Mutating a Minibinder Against a CopG Family Transcriptional Regulator

The starting design is a 64-residue minibinder that lays three helices against a CopG family transcriptional regulator from Sphingomonadaceae.

Starting design: MSRKFRRFRELFRDAAQILESKKQPPQPLTRFAKRTTANIDDYTDEELEDEFEEMVELFKEKSQ

Target, possibly one domain of the protein: MAAATSIKLDDALKGRVQHLAEVRRRSSHWIMREAIAQYVEREEKREAFRQDALRAWDEYQQTGLHLTLEEADAWLAKLEAGEDAEPPKCHV

In silico complex, binder last:
């Protein structure tokens, strides 16, 4: 379940956390847990995005399969216009 | 709906212009577009802006 972990906050930050907790009618503990969870979630998504992008780069270098930017933009224009357009097929 | 796709396309075109001016290949950007538009409602405008910015930063100077 939950593990105990302690961190030290400077007085200014601690006061800001306490004030926010009062405003939102939550404990300081809850505020800190929510902040950490949101930050970690955001950073995990960013890292997953980076890894997927680097993988896409490597795949292109090895296979040559791609869409040109013009082809992708033309497809996006269809989506913008409300069409249920499937993405074009990649090519070499 | 159409407004979110319009914003996405604007961001795509901005990123594409930068990467094209740096002679970078299209694949990471076009793959990102294909995957993200499939569930575009799952993204906020700020998330989209962040991801395009990260894409540009990752690849604008990438060597071959």
């Amino acid at each position: 379940m939950a593990a105990a972990t302690s961190i030290k906050l400077d007085d200014a930050l601690k006061g800001r956390v306490q004030h926010l907790a009062e405003v939102r009618r939550r404990s300081s503990h809850w505020i800190m847990r929510e902040a950490i969870a949101q930050y970690v979630e955001r950073e995990e998504k960013r890292e997953a995005f980076r890894q997927d992008a680097l993988r896409a780069w490597d795949e292109y270098q090895q296979t040559g399969l791609h869409l040109t930017l013009e082809e992708a933009d033309a497809w996006l224009a269809k989506l913008e216009a409300g069409e249920d357009a499937e993405p074009p097929k990649c090519h070499v | 709906m159409s407004r979110k796709f319009r914003r996405f396309r604007e961001l795509f075109r901005d990123a594409a212009q930068i990467l094209e001016s740096k002679k970078q290949p299209p694949q990471p950007l076009t793959r990102f577009a294909k995957r993200t538009t499939a569930n575009i409602d799952d993204y906020t405008d700020e998330e989209l802006e962040d991801e395009f910015e990260e894409m540009v930063e990752l690849f604008k100077e990438k060597s071959q």

The binder's first helix sets Phe5, Phe8 and Phe12 against a patch containing target Leu76 and Leu79, while its arginines pair with target Asp73 and Glu80. Its second helix reaches target Tyr60 and the following loop, and its third covers target Phe49, Ala53 and Trp57. Each design is made from the best one so far, called the template. All structures and binding outcomes here come from computation, not measurement.

1. Incorporating proline 28 to threonine, aspartate 50 to glutamate and glutamate 51 to glutamine is predicted to reduce affinity. In the second helix, Thr28 gives up proline's contact with target Trp57 for Ala53 and Ala56. In the third, Glu50 pairs with target Arg42 instead of Arg46, and Gln51 stays on target Phe49. Losing the aromatic contact may contribute.

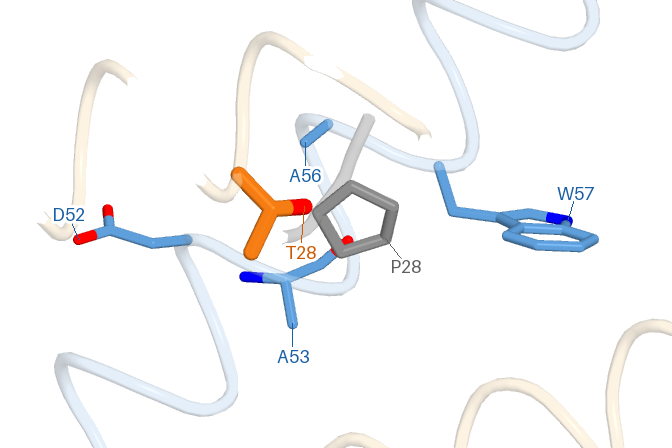
Proline 28 to threonine near target Ala53, Ala56 and Trp57, with the old side chain gray, the new one orange and target residues blue. In every panel, a dashed line is a polar contact in that particular model; some don't hold up in repeat predictions, and the text doesn't count them.

2. Under arginine 6 to histidine, arginine 31 to tyrosine and phenylalanine 59 to leucine, predicted affinity goes down. His6 loses the salt bridge to target Glu80, Tyr31 loses those to target Asp52 and Glu59, and the smaller Leu59 only grazes target Ala53 and Trp57. Each helix gives something up, so any of the mutations could be responsible.

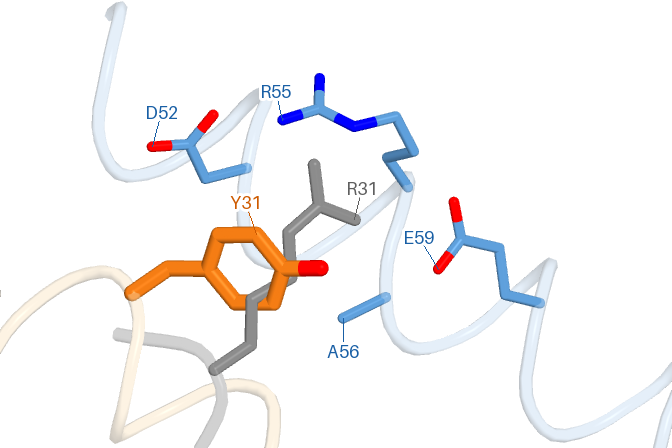
Arginine 31 to tyrosine near target Asp52, Ala56 and Glu59.

3. Applied to the template, glutamine 27 to isoleucine is modelled as roughly binding-neutral. This second-helix position keeps its contacts with target Ala56 and Tyr60 and adds Trp57 and His66, suggesting that a nonpolar side chain can stand in for the amide. The template is unchanged.

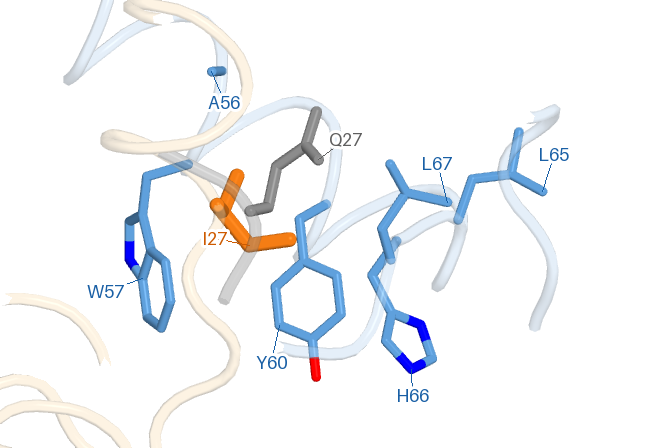
Glutamine 27 to isoleucine among target Ala56, Trp57, Tyr60 and His66.

4. Incorporating arginine 13 to leucine, methionine 55 to phenylalanine and serine 63 to lysine is expected to reduce affinity. Leu13 still touches target Asp73 but cannot pair with its charge, a plausible cost. In the third helix, Phe55 covers target Phe49 and Ala53 as methionine does, and Lys63 remains at the fringe of target Trp57.

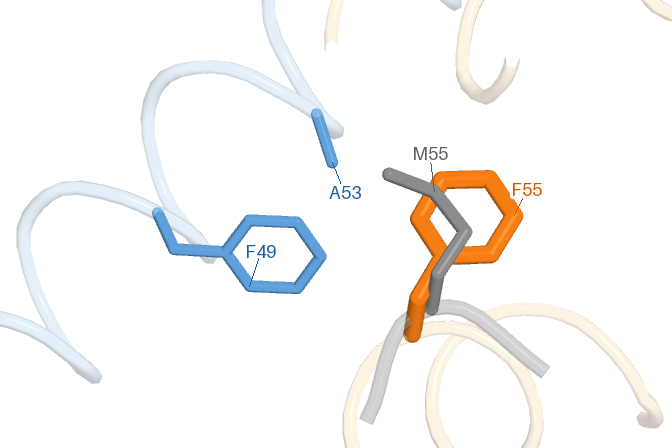
Methionine 55 to phenylalanine beside target Phe49 and Ala53.

5. Under glutamate 20 to methionine, computed affinity goes down. Both side chains rest on target Leu69 from the first helix. Methionine would seem the more natural partner for a leucine, and the contacts do not explain the loss.

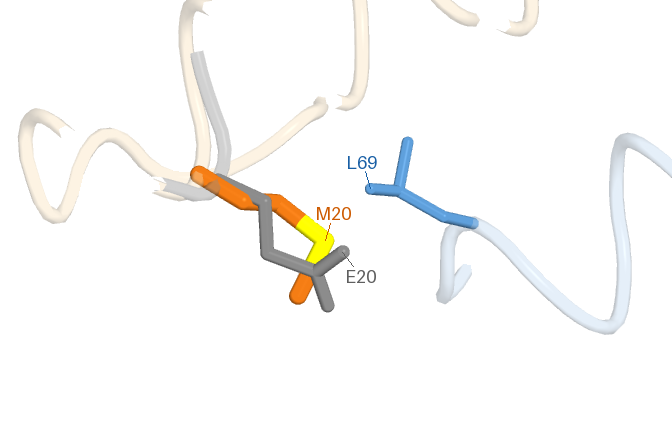
Glutamate 20 to methionine beside target Leu69.

6. Applied to the template, phenylalanine 8 to valine, proline 26 to tryptophan and arginine 31 to tyrosine are predicted to disfavor binding. The short Val8 hardly reaches target Leu76, and Trp26 keeps target Thr68 and Leu69 but loses His66. Tyr31 offers a hydrogen bond to target Glu59 in place of arginine's salt bridges. Both thinner packing and lost charge pairing may matter.

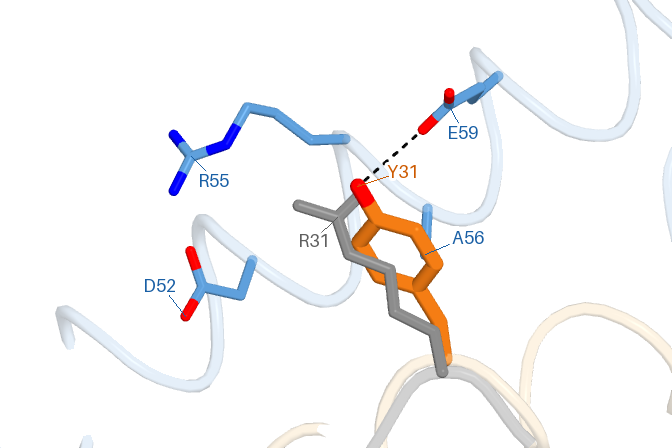
Arginine 31 to tyrosine with target Asp52, Arg55, Ala56 and Glu59.

7. Incorporating arginine 6 to lysine, glutamine 24 to phenylalanine and proline 26 to leucine lowers modelled affinity. Lys6, though still positive, loses the salt bridge to target Glu80. In a loop, Phe24 settles on target Trp57, which glutamine only brushes, while Leu26 leaves target His66. The binder also shifts as a whole, obscuring each mutation's part.

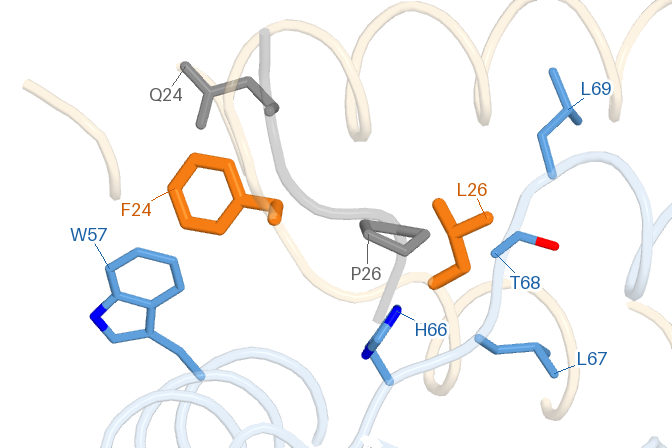
Proline 26 to leucine and glutamine 24 to phenylalanine near target Trp57, His66 and Leu69.

8. Under serine 2 to alanine, phenylalanine 5 to tryptophan and glutamate 47 to glutamine, expected affinity falls. Ala2 stays peripheral, Trp5 takes over phenylalanine's contacts with target Leu79 and Glu80, and Gln47 loses a faint contact with target Lys45. The nearby salt bridge from binder Asp50 to target Arg46 also disappears, so attraction to this basic patch may be weaker.

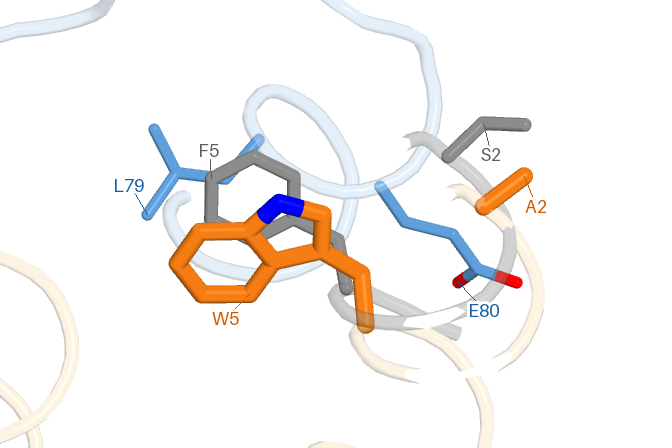
Phenylalanine 5 to tryptophan and serine 2 to alanine near target Leu79 and Glu80.

9. Applied to the template, arginine 9 to asparagine, glutamine 24 to arginine and glutamate 54 to glutamine disfavor predicted binding. Asn9 trades salt bridges with target Asp73 and Glu80 for hydrogen bonds to Glu80 and the Leu76 backbone. Gln54 likewise trades a salt bridge with target Arg50 for a hydrogen bond to Arg46, and Arg24 finds no lasting partner. Neutral amides may be poor substitutes for these charges.

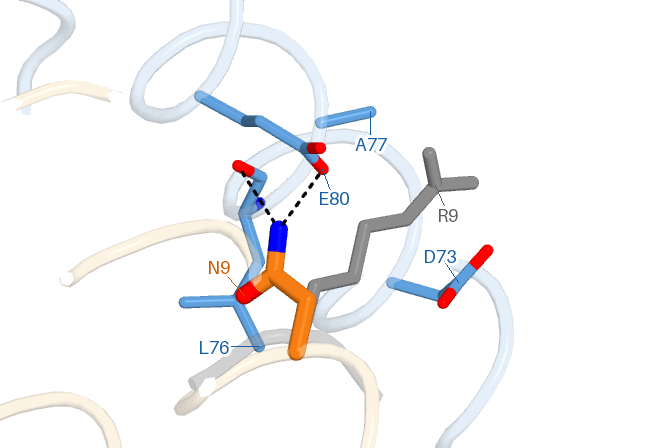
Arginine 9 to asparagine among target Asp73, Leu76 and Glu80.

10. Incorporating alanine 16 to proline, arginine 35 to glutamate and leucine 58 to tyrosine is predicted to reduce affinity sharply. In the template, Ala16 touches target Leu69, Arg35 pairs with target Asp52, and Leu58 lies against target Arg50. The new design cannot be placed reliably, so explanations are conjecture: proline may disrupt the first helix, and glutamate may repel target Asp52.

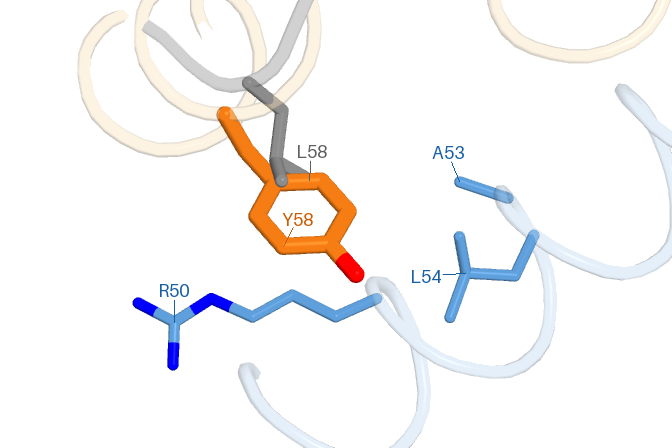
Leucine 58 to tyrosine with target Arg50, Ala53 and Leu54.

11. Under arginine 9 to leucine, glutamate 47 to methionine and lysine 62 to phenylalanine, computed affinity drops steeply. No dependable bound arrangement emerges. Leucine cannot make Arg9's salt bridges to target Asp73 and Glu80, but removing the third-helix charges beside target Lys45 and Trp57 could also contribute.

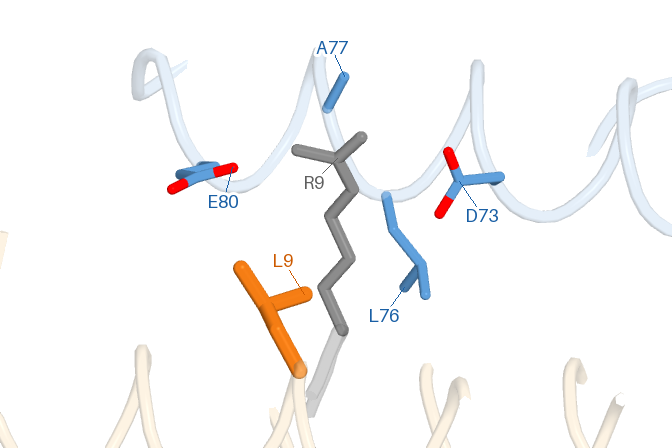
Arginine 9 to leucine with target Asp73, Leu76 and Glu80.

12. Applied to the template, lysine 62 to histidine is expected to disfavor binding. Near the end of the third helix, His62 keeps the contact with target Trp57 and adds Leu54, so local packing offers no explanation. The losses lie farther off, where Arg13 packs less against target Asp73 and Pro26 leaves target His66 and Thr68.

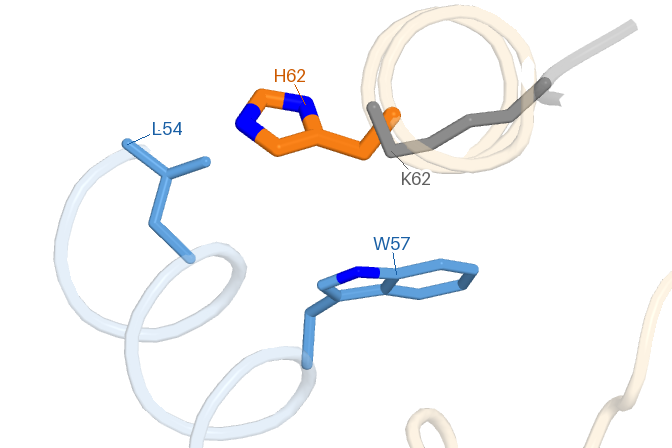
Lysine 62 to histidine near target Leu54 and Trp57, with the old binder laid onto the new pose.

13. Incorporating phenylalanine 32 to leucine leaves predicted affinity about the same. From the second helix, Leu32 still meets target Phe49 and also reaches Asp52 and Ala53. An aliphatic side chain apparently serves as well as a ring, and the template keeps phenylalanine.

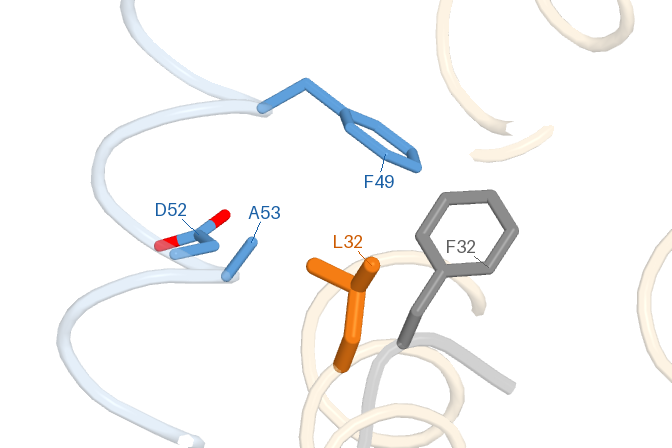
Phenylalanine 32 to leucine beside target Phe49, Asp52 and Ala53.

14. Under glutamate 51 to serine, modelled affinity goes up. Ser51 lies against target Phe49 as glutamate does, while the binder's Asp42 gains a backbone hydrogen bond to target Lys45 and its Arg31 loses the salt bridge to target Asp52. A small, uncharged residue may sit more comfortably beside the ring. Glutamine also removes the charge in design 1, but it is longer and comes with other mutations. Ser51 enters the template.

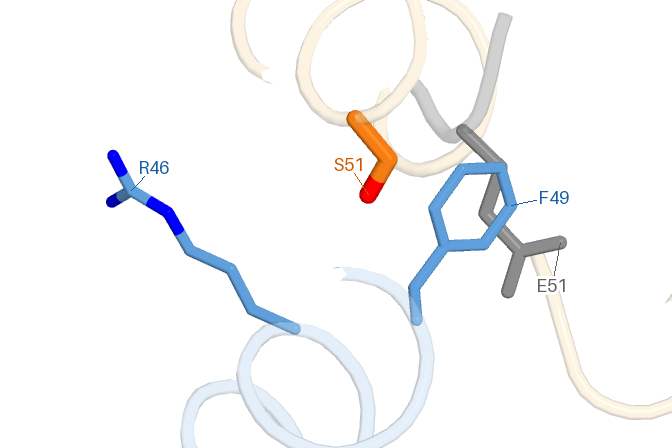
Glutamate 51 to serine near target Arg46 and Phe49.

15. Applied to the new template, phenylalanine 5 to arginine, lysine 34 to arginine and threonine 37 to alanine are predicted to favor binding. Arg5 keeps contact with target Leu79 and Glu80 and adds a hydrogen bond to the Leu79 backbone. Where Lys34 rests on target Pro87 alone, Arg34 also reaches target Leu67 and Cys90 and hydrogen-bonds to the Pro88 backbone. In the adjoining loop, Ala37 meets target Trp75 instead of Leu79. Arginine's reach and hydrogen-bond donors may suit exposed backbone, although no mutation is tested alone. All three are carried forward.

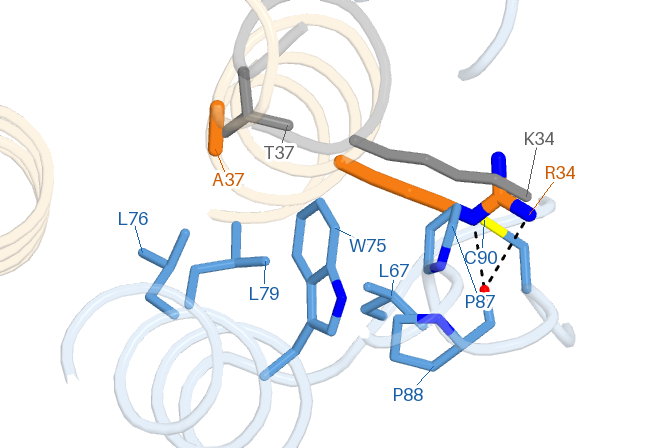
Lysine 34 to arginine and threonine 37 to alanine among target Leu67, Trp75, Pro87, Pro88 and Cys90.

16. Incorporating glutamine 27 to glycine is expected to reduce affinity greatly. The template's Gln27 lies against target Tyr60 and His66, whereas the new design has no trustworthy placement. Since isoleucine is tolerated in design 3, the likely problem is lost bulk or a more flexible second helix, rather than the missing amide.

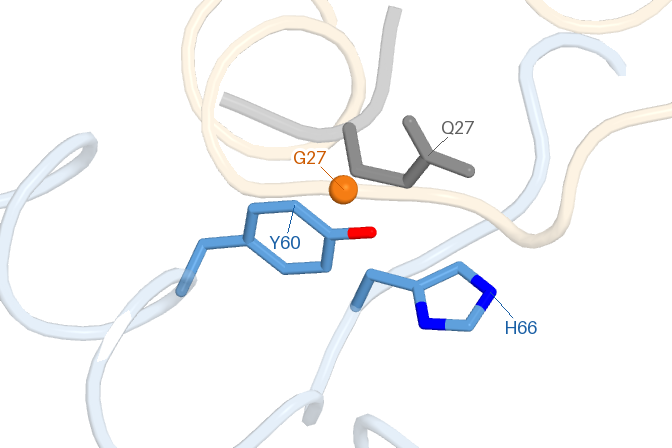
Glutamine 27 to glycine near target Tyr60 and His66, with the variant laid onto the template's pose.

The best design is design 15, which carries Arg5, Arg34, Ala37 and Ser51. It is predicted to bind far better than the starting design, and its interface is modelled with confidence.

Final design: MSRKRRRFRELFRDAAQILESKKQPPQPLTRFARRTAANIDDYTDEELEDSFEEMVELFKEKSQ

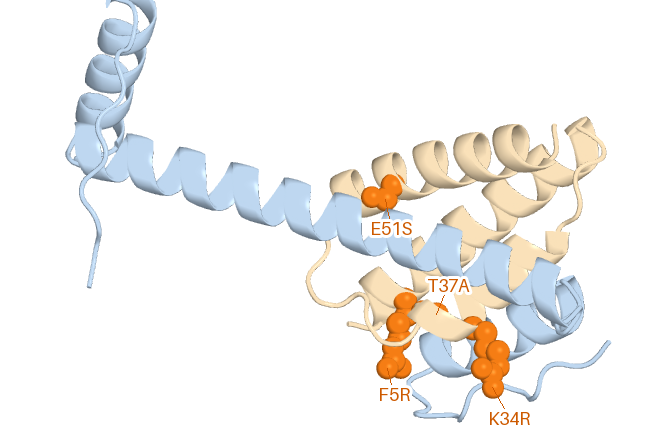
The final complex, with the target pale blue, the binder pale orange and the side chains that differ from the start as orange spheres.

The predictions favor a binder that covers the target's nonpolar patches and pairs with the acids beside them. Phe8 and Phe12 cover target Leu76, while Met55, Phe59 and either phenylalanine or leucine at position 32 cover the stretch from target Phe49 to Trp57. Arg9 and Arg13 face the acidic patch of target Asp73 and Glu80, and Arg31 pairs with target Glu59. Position 27 appears to need a substantial side chain, and position 51 does better with serine than glutamate. Arginines at 5 and 34, both reaching target backbone, are favored as a set with Ala37.

The predictions argue against glycine at 27, methionine at 20 and histidine at 62. With less certainty, because the mutations come in groups, they also discourage replacing the arginines that face target acids, shrinking Phe8 or Phe59, replacing Pro26 or Pro28, and putting proline inside the first helix.